# Fitting a helical minibinder to a YCII-related domain

How does a binder grip a surface where charged side chains crowd around a few greasy ones? This site, on a YCII-related domain-containing protein from Chlorellaceae, mixes acids and lysines with valines, a tryptophan and exposed strand backbone. A partner must cover the nonpolar patches without stranding polar groups. All structures and outcomes here are computed, with binding judged from predicted complexes rather than measured.

Target sequence: MQASAASGNTYHVLQYKFVPDMETKRAPVRQAHLDYLKNLADEKKLAMGGALVEPLDSSLLIFRNISKEEVEKIAVEDPYTKGDLVAEWTVRRYMRVVGDAE

Starting binder, 78 residues: QRRRFSRRALRRYIREEQQFLARFLKALREDAREFARENPGPGGRRKLRRYVRRRFRNYFRQRRIALRLFLRRMRQQQ

The predicted pose of the binder on its target:
């Protein structure tokens, strides 16, 4: 699909796979994680962030206009990662073809 | 004298990395027990070994990135 490239934005997707029983284990650090993400959104780096639920086992975070290396730094410094709540994470370049995630 | 900031920063970095490892090992032990309970059938031992291997691989990948960031900060302070 050719129409969406007109924005000029670049995107990367950070995917977390969580540890077992994430809902319970995240409780002491959840607010710090939400604050961390809010700051990234305020800086216009995080375009959309959320978790996959039923079950709560993974997260999808979409970043714009920052390098893969910067997203990796964000992942390593995330309170969830520092708290050993993220079993694995990956970063991939993402091509936005539709949607208003600016 | 010119390396005094680097030595203090290095000692702090090493201490923090030791703390990360200790917390990770404790968390992995508990997560591995939970994983084993959820995967008791045929092939469960193989699944557990693969799970633990992936957890270590991801942990050390993260710590390599953290080291790169630390070395970059040390260069910026010189």
């Amino acid at each position: 699909m050719q129409a969406s490239a007109a924005s000029g934005n670049t995107y990367h997707v950070l995917q977390y796979k969580f540890v077992p029983d994430m809902e319970t284990k995240r409780a002491p650090v959840r607010q710090a994680h939400l604050d961390y993400l809010k700051n990234l959104a305020d800086e216009k780096k995080l375009a959309m962030g959320g978790a996959l639920v039923e079950p709560l086992d993974s997260s999808l975070l979409i970043f714009r206009n920052i390098s893969k290396e910067e997203v990796e730094k964000i992942a390593v410094e995330d309170p969830y990662t520092k708290g050993d709540l993220v079993a694995e994470w990956t970063v991939r370049r993402y091509m936005r073809v539709v949607g208003d995630a600016e | 004298q010119r390396r005094r900031f680097s030595r203090r920063a290095l000692r702090r970095y090493i201490r923090e990395e030791q703390q990360f490892l200790a917390r990770f090992l404790k968390a992995l032990r508990e997560d591995a027990r939970e994983f084993a309970r959820e995967n008791p059938g045929p092939g469960g031992r193989r699944k557990l070994r693969r799970y633990v291997r992936r957890r270590f691989r991801n942990y050390f990948r993260q710590r390599r990135i953290a080291l790169r960031l630390f070395l970059r900060r040390m260069r910026q302070q010189q």

The binder's first helix lies along target loops bearing Pro20 and Asp84. Its second crosses the target strand from Ala87 to Trp89 and a neighbouring helix. Each round mutates the incumbent, the best binder so far, and only an improvement is carried forward.

## Round 1

What is the verdict on Arg54 to Met, Arg55 to Ala and Gln62 to Ile? Severely detrimental, the prediction says.

In the incumbent, the arginines lie by target Glu88 and Ala87, and Gln62 hydrogen-bonds to target Trp89. All three polar side chains in this stretch of the second helix become nonpolar. The variant cannot be placed reliably, and no single mutation can be blamed.

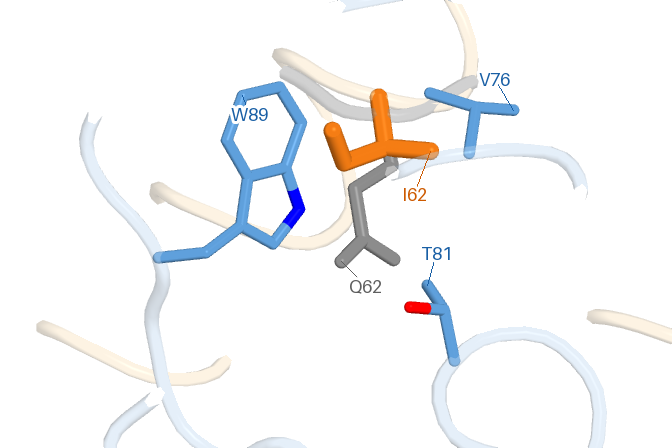
Gln62 to Ile is overlaid on the incumbent's pose, with the old side chain gray, the new one orange and target Val76, Thr81 and Trp89 blue. In every panel, a dashed line is a polar contact in that particular model; the text follows the consensus of the predictions, so the two can differ.

## Round 2

Does the binder bind better with Gln76 to Ala? No, predicted binding is about the same.

Neither side chain makes lasting contact from this end of the second helix, so the amide probably has little to contribute.

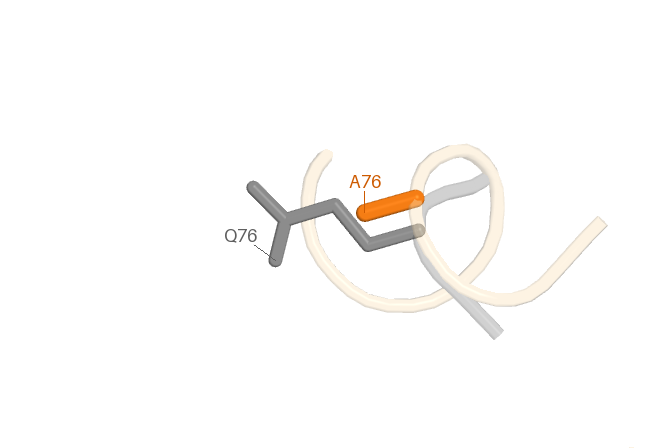
Binder Gln76 to Ala is shown with no target residue near enough to draw.

## Round 3

Can a variant with Asp31 to Leu, Asn58 to Ser and Gln62 to Tyr out-bind the incumbent? No, it is predicted to fall far short.

The original residues supply a salt bridge to target Lys25 and hydrogen bonds to the target's Ala87 backbone and Trp89, respectively. Leucine has no charge, serine is shorter and tyrosine is much bulkier. Any of these could matter, but the model finds no dependable binding arrangement to inspect.

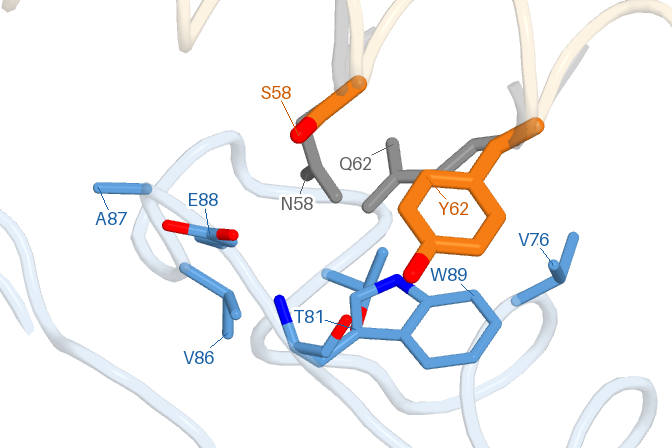
Gln62 to Tyr and Asn58 to Ser are overlaid on the incumbent's pose near target Ala87, Glu88 and Trp89.

## Round 4

Does the binder lose affinity with Lys26 to Val, Phe56 to Arg and Ile65 to Val? No, predicted affinity is roughly preserved.

Positions 26 and 56 stay clear of the target. Val65 still meets target Glu72 and Val76 but no longer reaches Trp89. Binder Asn58 and Gln62 lose hydrogen bonds, while Arg54 gains a salt bridge to target Glu88, which may compensate.

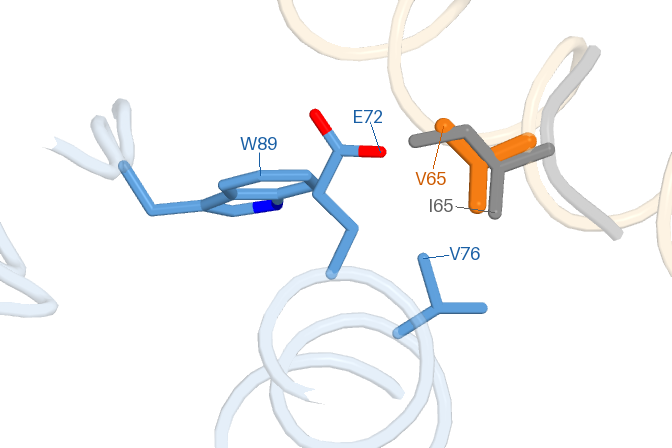
Ile65 to Val appears beside target Glu72, Val76 and Trp89.

## Round 5

What follows for target engagement from Leu25 to Arg, Arg54 to Met and Arg61 to Lys? Stronger engagement is predicted, and this variant becomes the incumbent.

Arg54 only grazes target Glu88, whereas Met54 rests against both Ala87 and Glu88, a plausible use of its flexible nonpolar chain. Lys61 keeps the arginine's contact with target Trp89 and its hydrogen bond to that residue's backbone. Position 25 remains off the interface, and binder Arg72 gains a salt bridge to target Glu69. The credit belongs to the set.

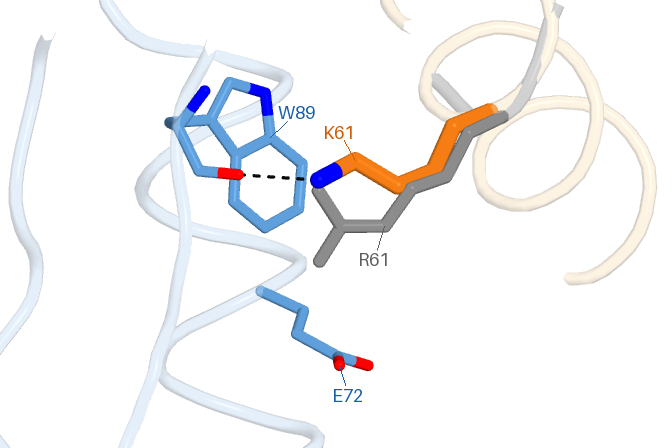
Arg61 to Lys is shown with target Glu72 and Trp89.

## Round 6

What is the verdict on Gln62 to Ile alone? It is predicted to be detrimental.

Isoleucine keeps contact with target Thr81 and Trp89 and adds Val76, but cannot form glutamine's hydrogen bond to Trp89. Binder Asn58 also trades a backbone bond at target Trp89 for one at Val86, and binder Glu34 leaves target Pro20. Extra nonpolar contact seems not to repay these changes.

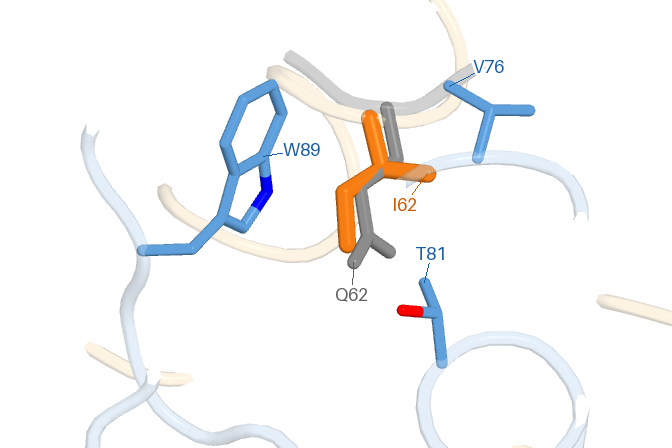
Gln62 to Ile sits among target Val76, Thr81 and Trp89.

## Round 7

Does the binder bind better with Gln62 to Thr? Yes, binding is predicted to improve, and Thr62 joins the incumbent.

Threonine is branched like isoleucine and likewise reaches target Val76, but its hydroxyl preserves the hydrogen bond to Trp89. That pairing of a small nonpolar face with a polar group probably suits the spot. The gain comes despite losing contact with target Thr81 and the bond from binder Asn58 to the target's Ala87 backbone.

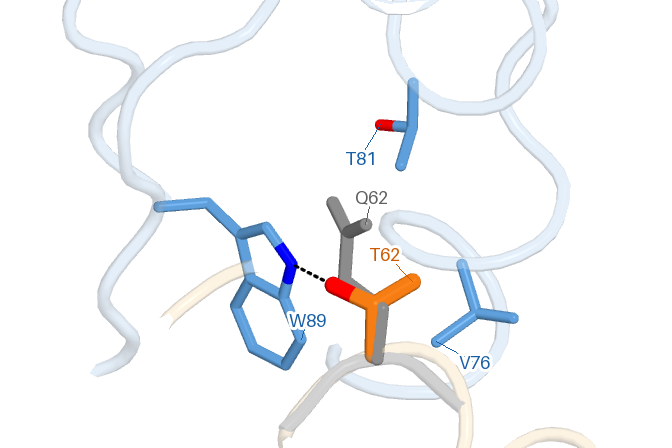
Gln62 to Thr is drawn with target Val76, Thr81 and Trp89.

## Round 8

Can the Phe24 to Val variant out-bind the incumbent? No, it falls short in the prediction.

Both side chains lean on target Asp84 from the first helix, but neighbouring Ala27 now loses its contact there. Binder Tyr51 gains contact with target Pro20, and Arg55 pairs with Asp84, without rescuing the design. Phenylalanine's broad nonpolar ring may seat the helix better on this loop.

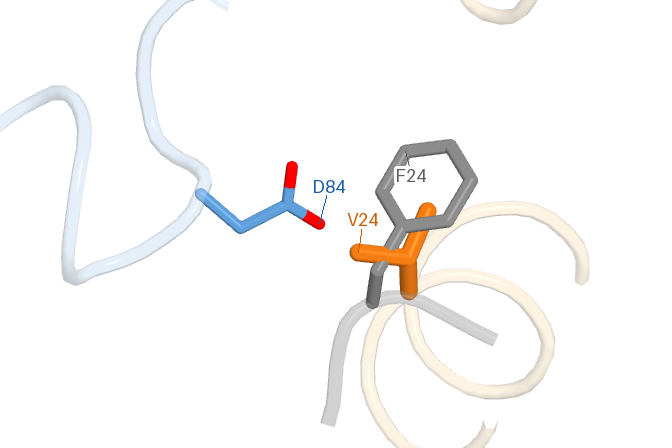
Phe24 to Val faces target Asp84.

## Round 9

Is affinity lost with Arg23 to Glu, Arg55 to Met and Lys61 to Tyr? Yes, the predicted loss is large.

Glu23 gives up a faint contact with target Asp84, whose charge it may repel. Met55 adds target Val19 to its Ala87 contact. Tyr61 still touches target Trp89 but loses the backbone hydrogen bond. Binder Ala27 and Asp31 also lose contacts with the target loops, so the damage may be spread across both helices.

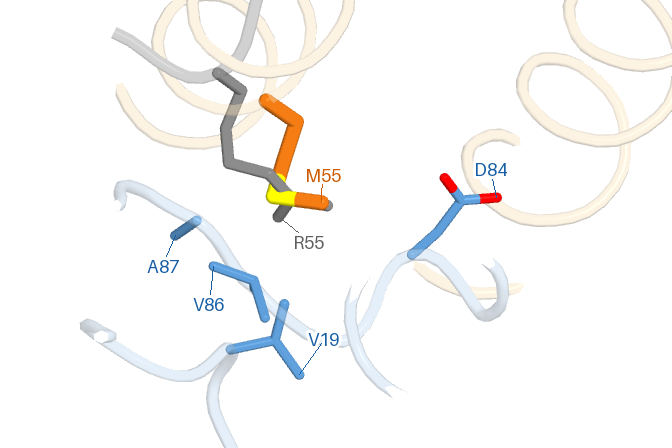
Arg55 to Met is shown near target Val19, Asp84 and Ala87.

## Round 10

What does Ile65 to Val alone mean for target engagement? Probably no change, according to the model.

This time valine retains isoleucine's contacts with target Glu72, Val76 and Trp89. A slightly smaller branched hydrophobe appears sufficient, though it offers no advantage.

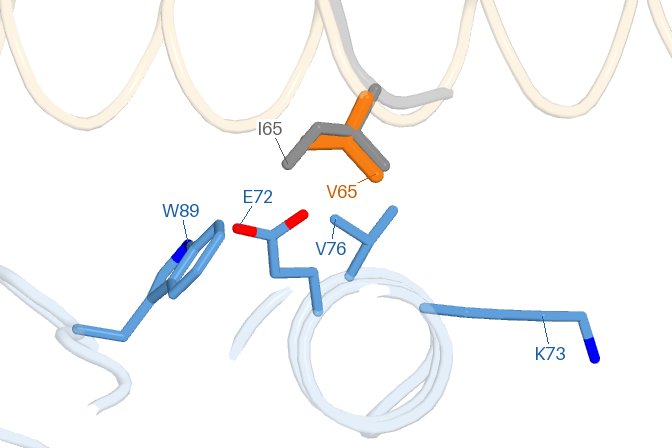
Ile65 to Val lies next to target Glu72, Lys73, Val76 and Trp89.

## Round 11

What is the verdict on Arg23 to Phe, Asp31 to Glu and Leu69 to Ala? Detrimental, by prediction.

Phe23 makes fuller contact, with target Gly83 and Asp84. Glu31, however, loses aspartate's hold on target Val19, Pro20 and Lys25 and lies near the like-charged Asp84, while Ala69 no longer reaches target Lys73. Binder Phe24, Ala27 and Glu34 shed contacts too. Keeping a charge need not keep its partner, although the mutations' separate effects are unknown.

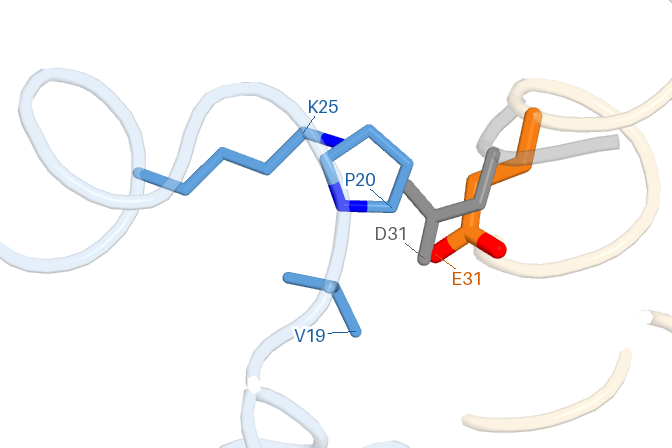
Asp31 to Glu is drawn with target Val19, Pro20 and Lys25.

## Round 12

Does the binder bind better with Asn58 to Thr, Leu69 to Gln and Arg72 to Asp? No, predicted binding is far worse.

In the incumbent, Asn58 bonds to the target's Trp89 backbone, Leu69 lies against target Lys73, and Arg72 pairs with target Glu69. Threonine might miss the backbone, glutamine is more polar, and aspartate could repel the glutamate. These remain guesses, since no trustworthy complex emerges.

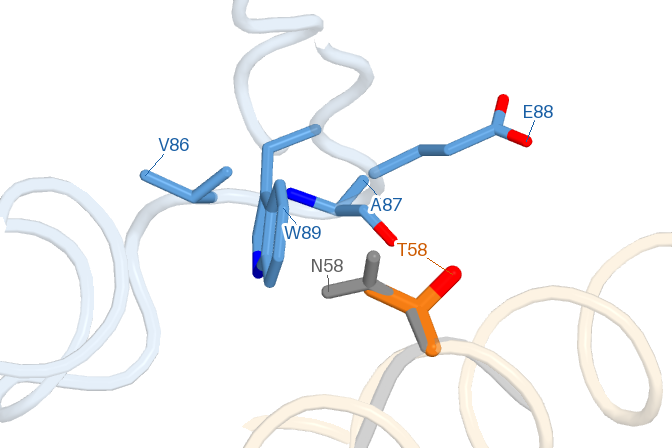
Asn58 to Thr is overlaid on the incumbent's pose beside target Val86, Ala87, Glu88 and Trp89.

## Round 13

Can a variant with Phe20 to Tyr, Phe24 to Tyr and Lys61 to Ala out-bind the incumbent? No, it is expected to bind less well.

Tyr20 only brushes target Lys82, where phenylalanine sits firmly. Tyr24 stays on target Asp84, but binder Ala27 slips off it. Ala61 loses both the contact and the backbone bond with target Trp89. The added hydroxyls, the missing lysine or both may be responsible.

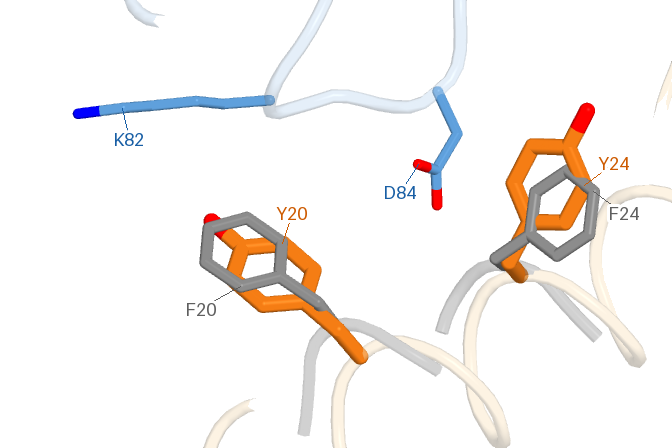
Phe24 to Tyr and Phe20 to Tyr appear with target Lys82 and Asp84.

## Round 14

Does the binder lose affinity with Phe24 to Arg, Ala27 to Gln and Lys61 to Trp? Yes, predicted affinity drops sharply.

Arg24 stays against target Asp84 and adds a hydrogen bond to the Val86 backbone. Gln27 merely skims the target loops where alanine fits against Asp84, and binder Asp31 leaves target Val19. Trp61 touches target Trp89 without lysine's backbone bond. Crowding at position 27 and that missing bond are both plausible costs.

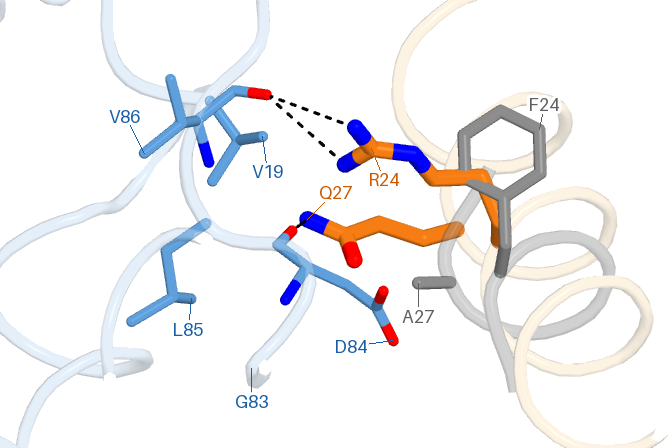
Phe24 to Arg and Ala27 to Gln are shown near target Val19, Gly83, Asp84 and Val86.

## Round 15

What follows for target engagement from Glu38 to Gln? Essentially no change is predicted.

This first-helix position has no persistent target partner in either form, which probably explains why removing its charge matters little.

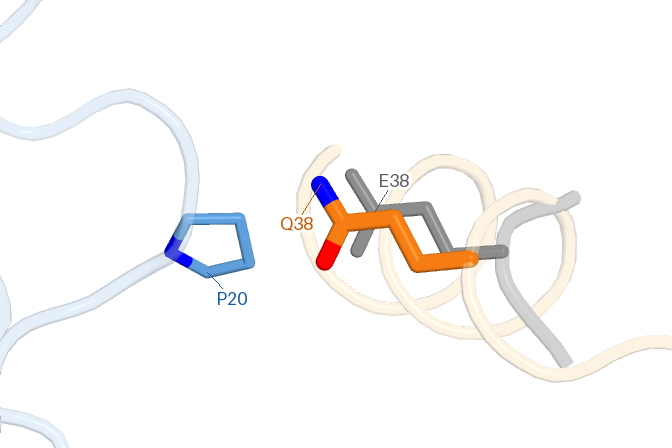
Glu38 to Gln is drawn with target Pro20.

## Round 16

What is the verdict on Arg55 to Ala alone? Neutral, in the model.

Contact with target Ala87 fades to a light touch, while binder Tyr51 comes to rest on that residue and may make up the difference. This mutation is unlikely to explain round 1 by itself.

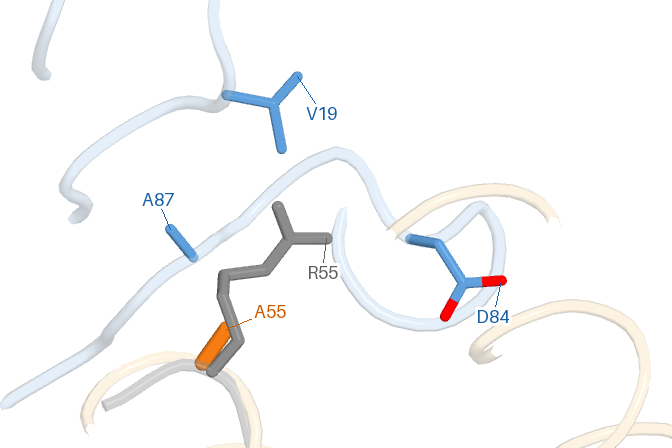
Arg55 to Ala is shown beside target Val19, Asp84 and Ala87.

## Round 17

Does the binder bind better with Arg72 to His? No, predicted binding stays about level.

The salt bridge to target Glu69 disappears, and histidine finds no replacement. Water probably competes well for this peripheral pair, so it seems an unlikely source of the gain in round 5.

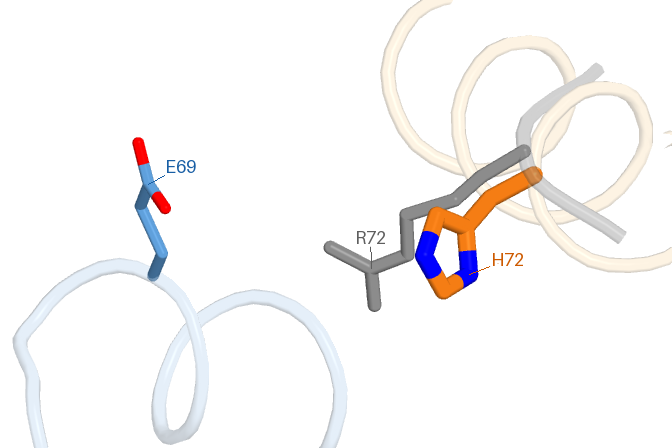
Binder Arg72 to His appears with target Glu69.

## What does this target want from a binder?

The best design is the incumbent from round 7, carrying Leu25 to Arg, Arg54 to Met, Arg61 to Lys and Gln62 to Thr. Its complex is modelled with confidence, and it is predicted to bind far better than the start.

Final binder: QRRRFSRRALRRYIREEQQFLARFRKALREDAREFARENPGPGGRRKLRRYVRMRFRNYFKTRRIALRLFLRRMRQQQ

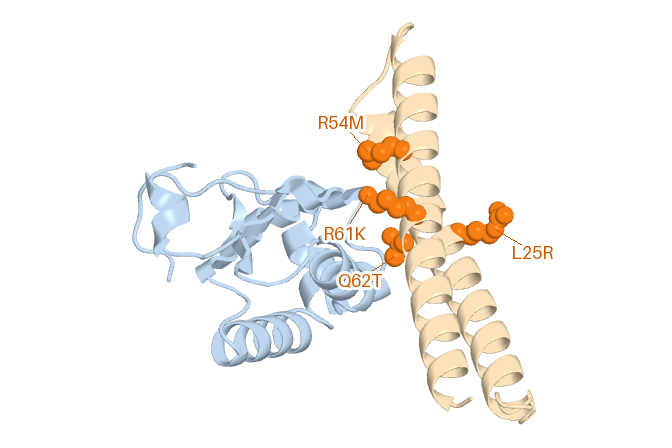
The final complex shows the target in pale blue, the binder in pale orange and the side chains changed from the start as orange spheres.

On the second helix, the predictions favor hydrogen bonds around target Trp89, flanked by nonpolar contact. The clearest preference is at binder position 62, for small, polar threonine. Asn58 and Lys61 bond to the target backbone, Met54 covers target Ala87 and Glu88, and Leu69 meets target Lys73, though these four change only in combinations. Position 65 accepts isoleucine or valine.

On the first helix, they favor Phe24 against target Asp84. Combined mutations also suggest keeping Phe20 by target Lys82, a small Ala27, and Asp31 paired with target Lys25. Binder positions 38, 55, 72 and 76 each tolerate the one substitution tested there alone.

The predictions argue against valine at 24 and isoleucine at 62 and, less directly, against lengthening the acid at 31 or giving up the backbone bond at 61.